# A nanobody against CutA

The starting design is a 112-residue nanobody (VHH) that sits across two helical stretches and nearby loops of its target, the divalent-cation tolerance protein CutA from Hyphomicrobiales. Every structure and binding outcome here is computed rather than measured.

Target sequence: MELMQDESPDRLVCVQVTYADAKLARAVAKEIVEKRLAACVHQVRISSTYVWEGKVEEEAEHLLTAKTTMLRARDLETFIRANHPYDEPEFLVLPADAASEGYAKWVRESVA

Starting design: EVQLVESGGGLVQAGGSLRLSCVASGIISNGNFMAWYRQPPGNERDWVATIFEDTTLYADSVKGRFTVSRDNAKNTLYLQMNSLEPEDTATYYCWDKKRKIWGQGTLVTVSS

Structure prediction before any mutation:
């Protein structure tokens, strides 16, 4: 197990972003991996609850979780902003405290 | 006020081709995120293809058969549709993220 240092450019992170359209989410996930912006992208159908214009809204959405490095997350944000239908999409970077050594190596090599 | 006008739809036999156009009444550039969506009869609007800068993305069901492109001098977004299938029958809509507008749609009917 490798313990991750804060602010390191090669620290592993999960990046979360949501899409309303499943087919677009899938296409974005494939492009992210093909462009070496992430080693892996998970897609999960989710139900979102939030307040919008004074009302509680419920929507089905698709969550992408990308496994990448802190440095590549910056490039991924640029790509997502250009490709996302919304001006202010959900984009959240969740740094890992630790990862298995083999997995961390694989992620870093995949996005190099 | 800026408008998008789709055209080029019609009735075509399976295996045939159509080219859809989306003319914007204002200037478009490579930095504009634009997309094609379609709404099959009795169904929700689904994403088909996106273009921004030099990047194009396609839904799996149309990849290899459809090509999105644009001519900035003519303020026009195109969708070349080849090897059409009955499942491609839908009203096709153009989306412009910068302007946050939809076109009125153009109907494509693919017969067997």
């Amino acid at each position: 197990m490798e313990l991750m240092q804060d602010e390191s450019p090669d620290r592993l992170v999960c990046v979360q972003v949501t899409y309303a359209d499943a087919k677009l989410a899938r296409a974005v996930a494939k492009e992210i991996v093909e462009k070496r912006l992430a080693a892996c992208v998970h897609q999960v159908r989710i139900s979102s609850t939030y307040v919008w214009e004074g009302k509680v809204e419920e929507e089905a959405e698709h969550l992408l979780t990308a496994k990448t490095t802190m440095l590549r997350a910056r490039d991924l944000e640029t790509f997502i902003r250009a490709n996302h239908p919304y001006d202010e999409p959900e984009f959240l970077v969740l740094p890992a405290d630790a990862a298995s050594e083999g997995y961390a190596k694989w992620v870093r090599e995949s996005v190099a | 006020e800026v408008q998008l006008v789709e055209s080029g739809g019609g009735l075509v036999q399976a295996g045939g081709s159509l080219r859809l156009s989306c003319v914007a009444s204002g200037i478009i550039s490579n930095g504009n995120f634009m997309a094609w969506y379609r709404q099959p009869p009795g169904n929700e609007r689904d994403w088909v293809a996106t273009i921004f800068e030099d990047t194009t993305l396609y839904a799996d069901s149309v990849k290899g058969r459809f090509t999105v492109s644009r001519d900035n001098a003519k303020n026009t977004l195109y969708l070349q549709m080849n090897s059409l299938e009955p499942e491609d029958t839908a009203t096709y809509y153009c989306w412009d993220k910068k302007r946050k507008i939809w076109g009125q749609g153009t109907l494509v009917t693919v017969s067997s």

Numbering is sequential along each chain, with no antibody scheme. Target residues are marked "CutA"; all others are the binder's.

Phe33 in CDR1 rests on CutA Asn83. In CDR2, Phe52 covers CutA Phe79, Ala82 and Asn83, and Leu57 lies against CutA Glu31. In CDR3, Lys97 hydrogen-bonds to the target backbone and Lys100 forms a salt bridge with CutA Asp87. Framework residues Asp46, Trp47 and Asp60 meet the stretch from CutA Asp21 to Lys30.

Each mutant is built from, and compared with, the best design so far. Replacements carry forward only where stated.

## CDR2 and the CDR3 lysines

Q: Suppose someone swaps in p.Thr50Phe/p.Leu57Tyr. Is that a predicted upgrade for binding?

A: No, a downgrade. Within CDR2, Thr50 only grazes CutA Leu24, while Leu57 leans on CutA Glu31. With aromatic rings at both positions, the complex cannot be modelled reliably; crowding is one possible reason.

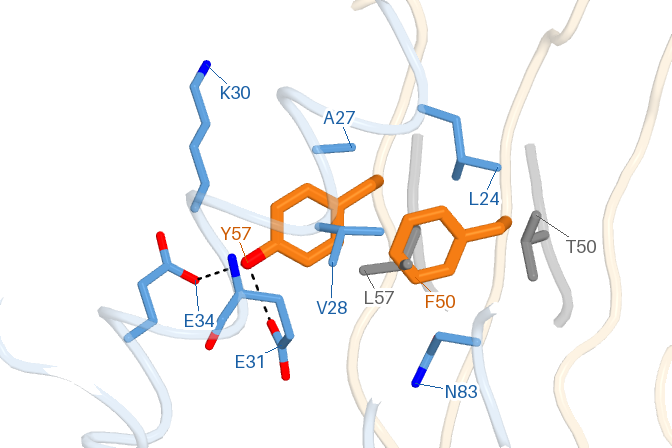
Close-up of p.Thr50Phe/p.Leu57Tyr, with old side chains gray, new ones orange, and CutA residues including Leu24, Glu31 and Asn83 blue. Throughout, dashed lines are the polar contacts of just the one model drawn; only those that persist from model to model count as bonds in the text.

Q: Is p.Leu57Ile/p.Tyr58Asn expected to enhance binding?

A: No, it is expected to reduce it. Isoleucine moves the branch point of the side chain facing CutA Glu31, and asparagine removes a CDR2 ring that brushes CutA Ala27. No dependable pose emerges to show which matters.

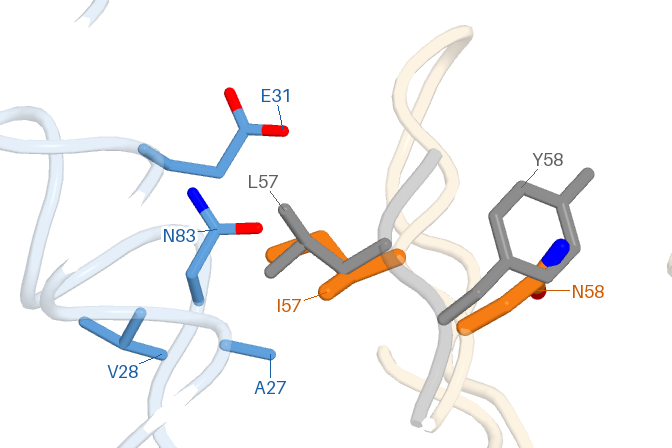
The p.Leu57Ile/p.Tyr58Asn replacements with CutA Ala27, Val28 and Glu31.

Q: Is predicted binding preserved, improved or reduced following p.Leu57Ile/p.Lys100Phe?

A: Reduced. Isoleucine again replaces the leucine at CutA Glu31, and uncharged phenylalanine cannot keep the Lys100 salt bridge to CutA Asp87. Losing that pairing may contribute, but the mutant's placement is uncertain.

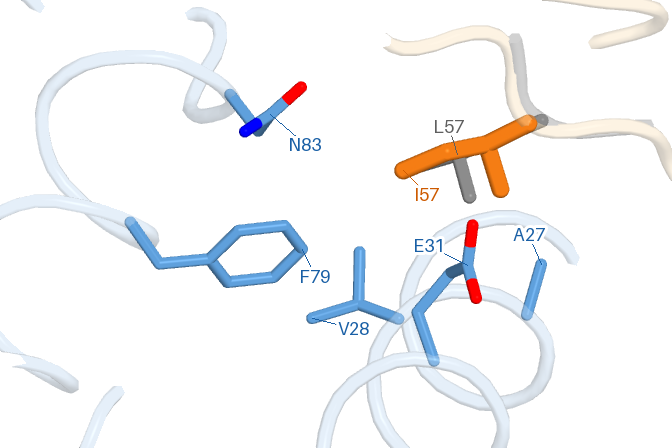
The p.Leu57Ile replacement with CutA Glu31, Phe79 and Asn83.

Q: Is p.Thr50Arg/p.Lys97Tyr a stronger predicted binder than the best design so far?

A: No, weaker. Lys97 hydrogen-bonds to the backbone of CutA Arg81 and His84 and lies against CutA His84 and Pro85. Tyrosine lacks its flexible, charged tip, while Arg50 adds bulk and charge near CutA Leu24. Either could explain why no convincing complex appears.

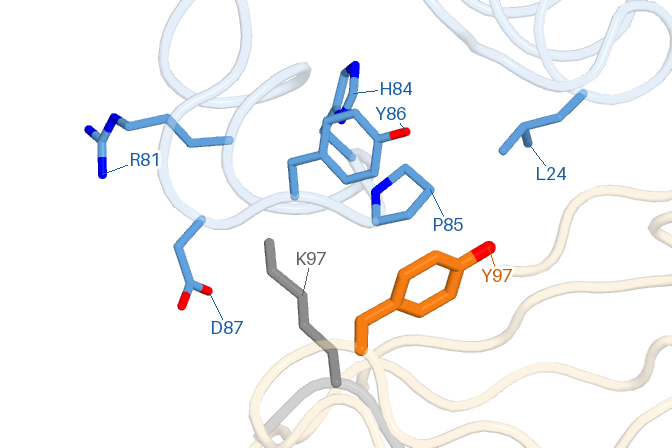
The p.Lys97Tyr replacement laid onto the earlier design's pose, with CutA Arg81, His84 and Pro85.

Q: Would swapping in p.Phe52Ile/p.Leu57Val upgrade modelled binding?

A: No, it is a downgrade. Both CDR2 side chains shrink, plausibly covering less of CutA Phe79, Ala82 and Asn83 on one side and CutA Glu31 on the other. The new contacts cannot be assigned with confidence.

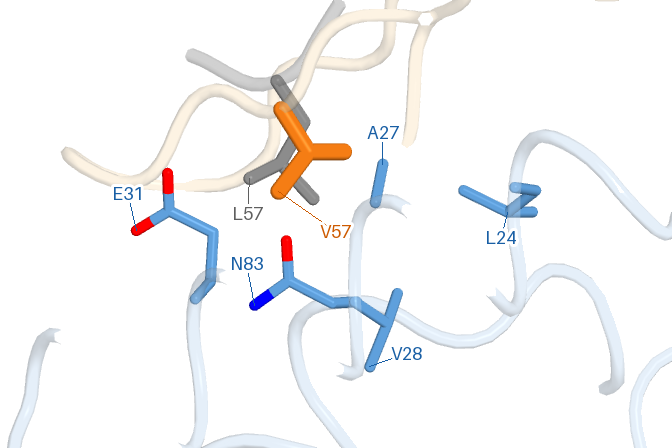
The p.Leu57Val replacement with CutA Ala27, Val28 and Glu31.

Q: Does p.Phe52Met/p.Leu57His enhance computed binding?

A: No, it reduces it. A flexible chain replaces the ring against CutA Phe79, and a polar ring replaces the leucine against CutA Glu31. The resulting pose is too uncertain to explain the loss.

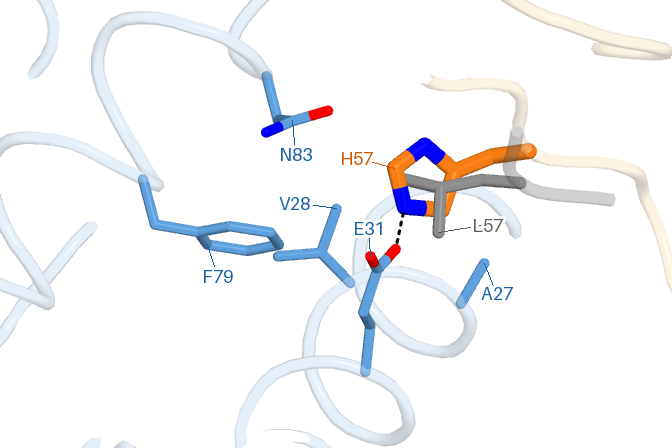
The p.Leu57His replacement with CutA Val28, Glu31 and Phe79.

Q: Is expected binding preserved, improved or reduced following p.Thr55Val/p.Lys97Arg?

A: Reduced. Thr55 in CDR2 only skims CutA Glu31 and Lys35, and valine removes its hydroxyl. Arginine keeps the charge of Lys97, but its broad tip may fit the backbone of CutA Arg81 and His84 less well. Without a reliable pose, this remains inference.

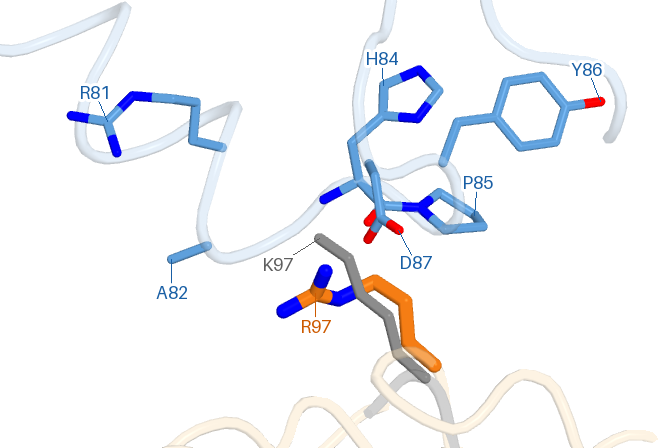
The p.Lys97Arg replacement laid onto the earlier design's pose, with CutA Arg81, His84 and Tyr86.

## The CDRs around CutA Glu31 and Asn83

Q: Suppose the design takes p.Phe33Tyr/p.Leu57Asp. Is that a predicted upgrade?

A: No, a downgrade. Tyrosine adds a hydroxyl to the CDR1 ring on CutA Asn83, and aspartate puts a negative charge where leucine meets CutA Glu31. Repulsion is plausible, though the mutant finds no trustworthy placement.

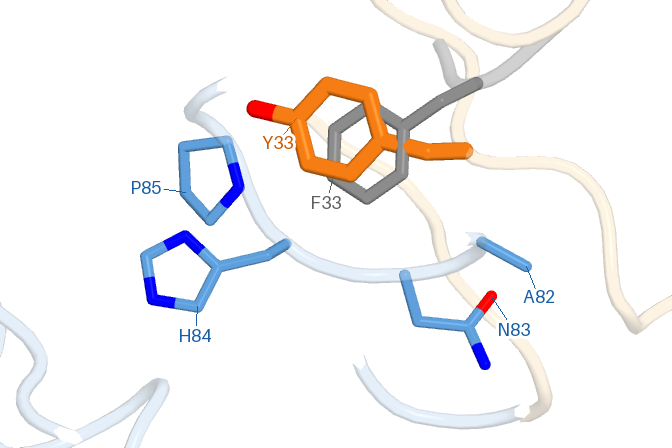
The p.Phe33Tyr replacement with CutA Asn83, His84 and Pro85.

Q: Is p.Leu57Asp/p.Lys100Arg predicted to enhance binding?

A: No, predicted binding falls. Arginine could in principle keep the salt bridge to CutA Asp87, which casts suspicion on the acid beside CutA Glu31. The complex is too poorly defined to confirm this.

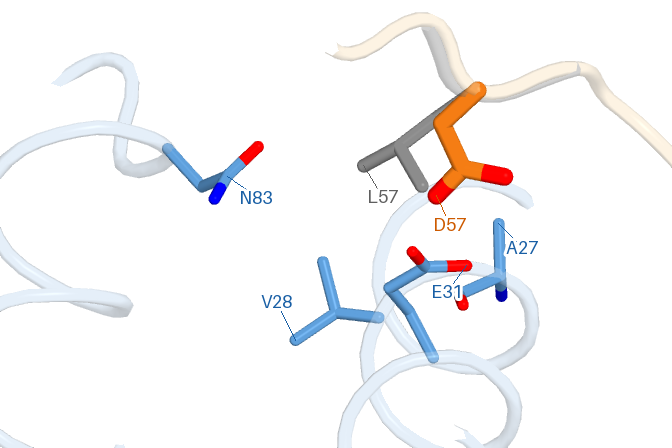
The p.Leu57Asp replacement laid onto the earlier design's pose, with CutA Val28, Glu31 and Asn83.

Q: Is modelled binding preserved, improved or reduced following p.Phe33Tyr/p.Phe52His?

A: Greatly improved, and both replacements carry forward. Tyr33 extends the CDR1 contact from CutA Asn83 to CutA His84 and Pro85. His52 gives up packing against CutA Phe79 and Asn83 but stays on CutA Ala82 and hydrogen-bonds to its backbone, which a phenyl ring cannot do. Meanwhile, Lys97 loses its bond to CutA Arg81 and its packing against CutA His84.

Polar rings seem to suit this helix end, where backbone groups are available as partners. Since Tyr33 also appears in a losing mutant with Asp57, the credit belongs to the pair.

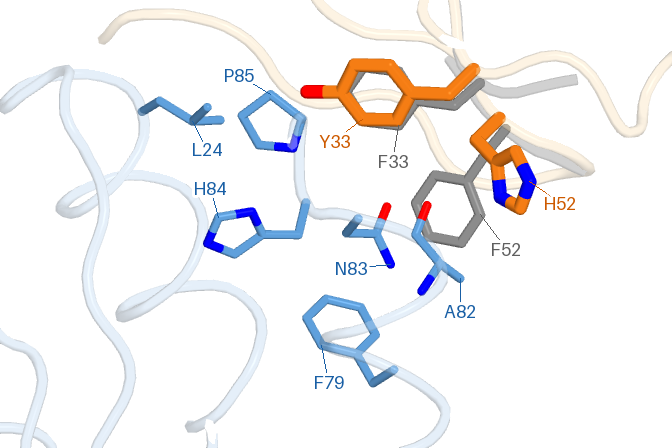
The p.Phe33Tyr/p.Phe52His replacements with CutA Ala82, Asn83, His84 and Pro85.

Q: Is p.His52Phe/p.Lys97Val predicted to bind more strongly than the best design so far?

A: No, far more weakly. His52 bonds to the backbone of CutA Ala82, and Lys97 now bonds to that of CutA His84 and Tyr86. Neither new side chain can donate such bonds, a likely reason the pose becomes unreliable.

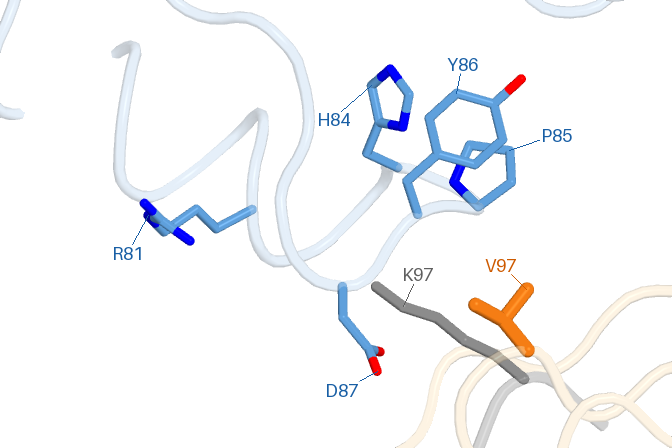
The p.Lys97Val replacement with CutA His84, Pro85, Tyr86 and Asp87.

Q: Would swapping in p.Thr50Met/p.Thr56Ile upgrade computed binding?

A: Yes, an upgrade, and both CDR2 replacements are kept. Where Thr50 hardly reaches CutA Leu24, Met50 settles against CutA Asn83. Position 56 has no lasting target contact before or after. Elsewhere, Thr55 gains contact with CutA Asn83, Leu57 with CutA Val28, and Asp60 forms a salt bridge to CutA Arg26. Flexible, neutral methionine may fit where phenylalanine and arginine do not, although each comes with a different partner replacement.

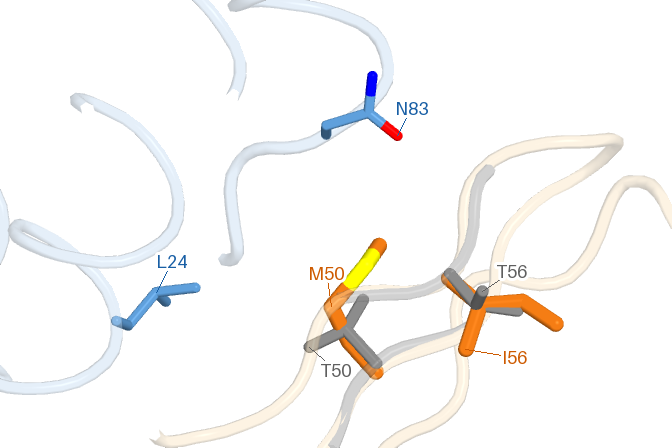
The p.Thr50Met/p.Thr56Ile replacements with CutA Leu24 and Asn83.

Q: Does p.Leu57Pro/p.Ala59Thr enhance predicted binding?

A: No, it reduces it sharply. In CDR2, Leu57 now lies across CutA Ala27, Val28 and Glu31, and Ala59 touches CutA Lys23. Proline may distort the backbone and threonine may crowd its neighbour, but no credible complex is available to check.

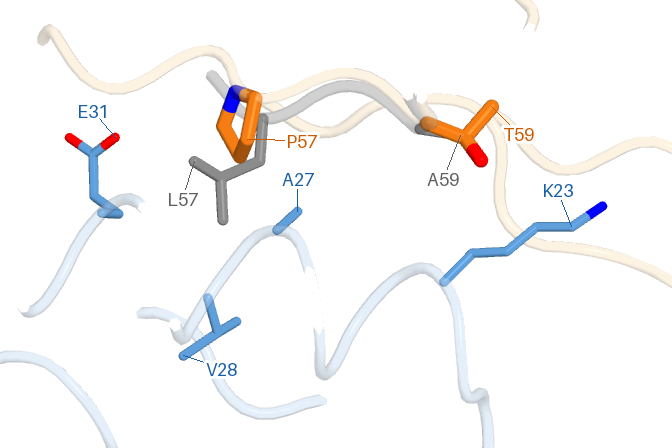
The p.Leu57Pro/p.Ala59Thr replacements with CutA Lys23, Ala27, Val28 and Glu31.

## The CutA Pro85 loop and the interface rim

Q: Is computed binding preserved, improved or reduced following p.Tyr33Phe/p.Trp95Tyr?

A: Reduced. Phe33 keeps the packing against CutA Asn83, His84 and Pro85. In CDR3, Tyr95 trades tryptophan's packing against CutA Pro85 for a hydrogen bond to its backbone. Lys97 regains its bond to CutA Arg81 and its packing against CutA His84, but His52 loses its bond to CutA Ala82. The gains apparently fail to cover the losses.

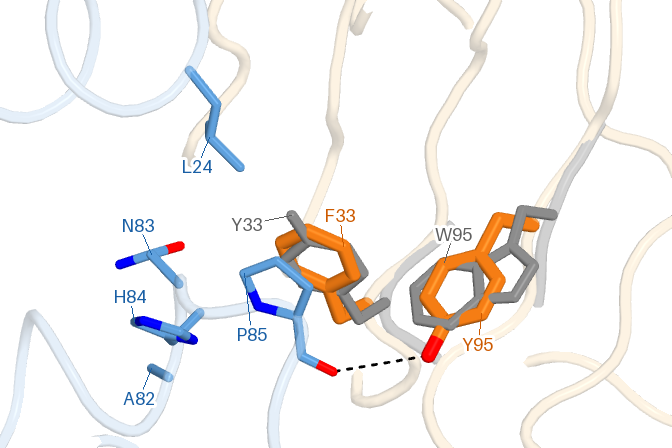
The p.Tyr33Phe/p.Trp95Tyr replacements with CutA Asn83, His84 and Pro85.

Q: Is p.Asn30Asp/p.Asp54Glu a stronger modelled binder than the best design so far?

A: Yes, stronger, and both replacements carry forward. Neither position 30 in CDR1 nor 54 in CDR2 holds a target contact before or after, so direct contacts do not explain this. Tyr33 gains a hydrogen bond to the backbone of CutA Asn83, Leu57 shifts from CutA Val28 to CutA Asn83, and Thr55 loses its packing there. The added charge and longer acid may act indirectly by adjusting the loops.

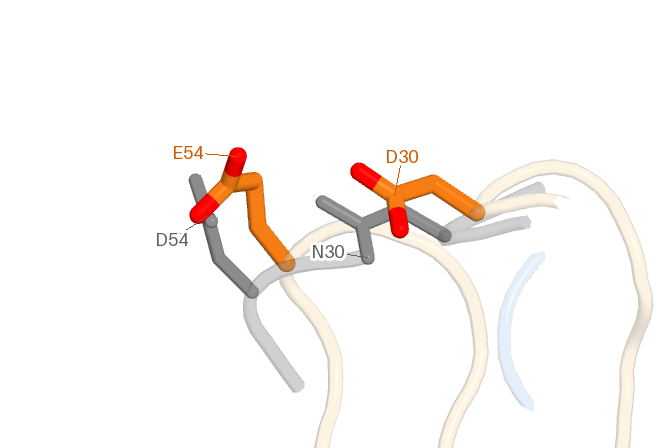
The p.Asn30Asp/p.Asp54Glu replacements, with no CutA residue close enough to draw.

Q: Suppose someone swaps in p.Leu57Tyr/p.Tyr58Leu. Is an upgrade in binding expected?

A: No, a large downgrade. Leu57 sits against CutA Glu31 and Asn83, while Tyr58 only brushes CutA Ala27. A ring at 57 may be the wrong shape between the helices, though the mutant cannot be placed with confidence.

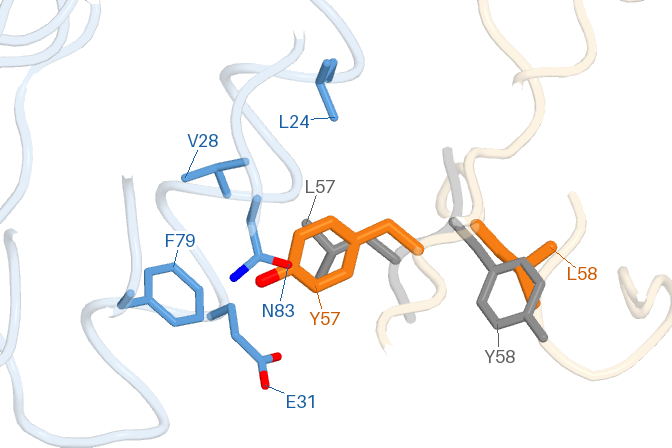
The p.Leu57Tyr/p.Tyr58Leu replacements with CutA Val28, Glu31 and Asn83.

Q: Does p.Leu57Trp/p.Lys97Ile enhance modelled binding?

A: No, it reduces it greatly. Tryptophan brings much more bulk to the site by CutA Glu31 and Asn83, and isoleucine cannot reproduce lysine's bonds to the backbone of CutA His84 and Tyr86. Either may account for the lack of a settled pose.

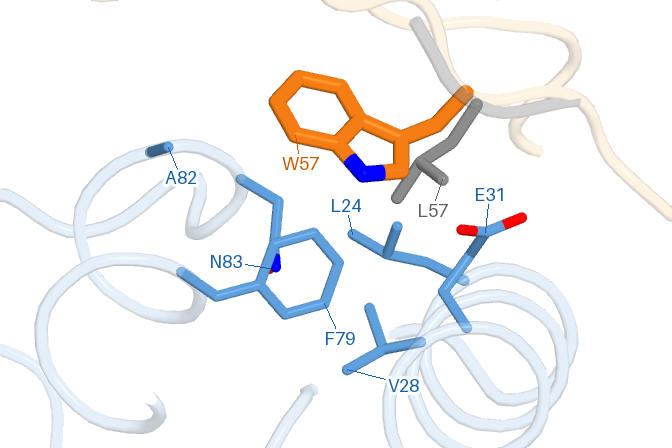
The p.Leu57Trp replacement laid onto the earlier design's pose, with CutA Glu31, Phe79 and Asn83.

Q: Is predicted binding preserved, improved or reduced following p.Thr55Phe/p.Trp95Asp?

A: Greatly reduced. Phe55 turns a glancing CDR2 contact into packing against CutA Phe79 and Ala82, but Asp95 loses tryptophan's hold on CutA Pro85. Also gone are the Tyr33 bond to CutA Asn83, the Lys97 bond to CutA Tyr86 and the Lys100 salt bridge to CutA Asp87. The large ring at 95 may support this whole network.

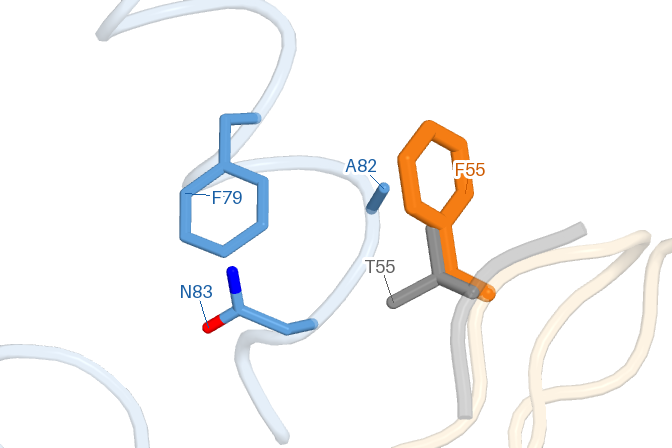
The p.Thr55Phe replacement with CutA Phe79, Ala82 and Asn83.

## The whole interface

The best design overall is p.Asn30Asp/p.Phe33Tyr/p.Thr50Met/p.Phe52His/p.Asp54Glu/p.Thr56Ile. It has a confidently modelled interface and is predicted to bind far better than the start.

Final design: EVQLVESGGGLVQAGGSLRLSCVASGIISDGNYMAWYRQPPGNERDWVAMIHEETILYADSVKGRFTVSRDNAKNTLYLQMNSLEPEDTATYYCWDKKRKIWGQGTLVTVSS

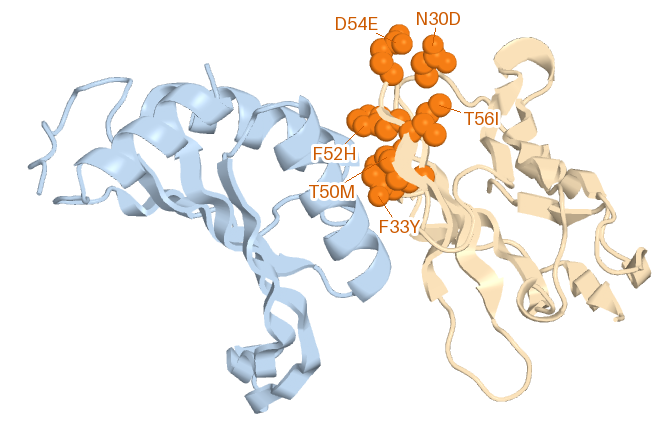
The final complex, with CutA pale blue, the binder pale orange, and side chains that differ from the start as orange spheres.

The predictions favor side chains that hydrogen-bond to the CutA backbone where helix turns into loop: His52 to CutA Ala82, Tyr33 to CutA Asn83, and Lys97 to CutA His84 and Tyr86. Around these they favor a broad Trp95 ring on CutA Pro85, flexible Met50 on CutA Asn83, Leu57 against CutA Glu31 and Asn83, and Lys100 paired with CutA Asp87. Asp30, Glu54 and Ile56 accompany gains without steady contacts of their own.

The framework holds the other side in the model, though no mutant tests it. Trp47 makes a backbone hydrogen bond with CutA Asp21 and covers CutA Lys23, Leu24 and Ala27. Asp60 pairs with CutA Lys30, and Asp46 with CutA Lys23 despite the like charge of nearby CutA Asp21.

The predictions disfavor giving up the polar rings at 33 and 52, shrinking Trp95, or replacing Leu57, Lys97 or Lys100, even conservatively. Because every mutant carries paired replacements, these preferences are inferred from combinations, and none is established for a single position.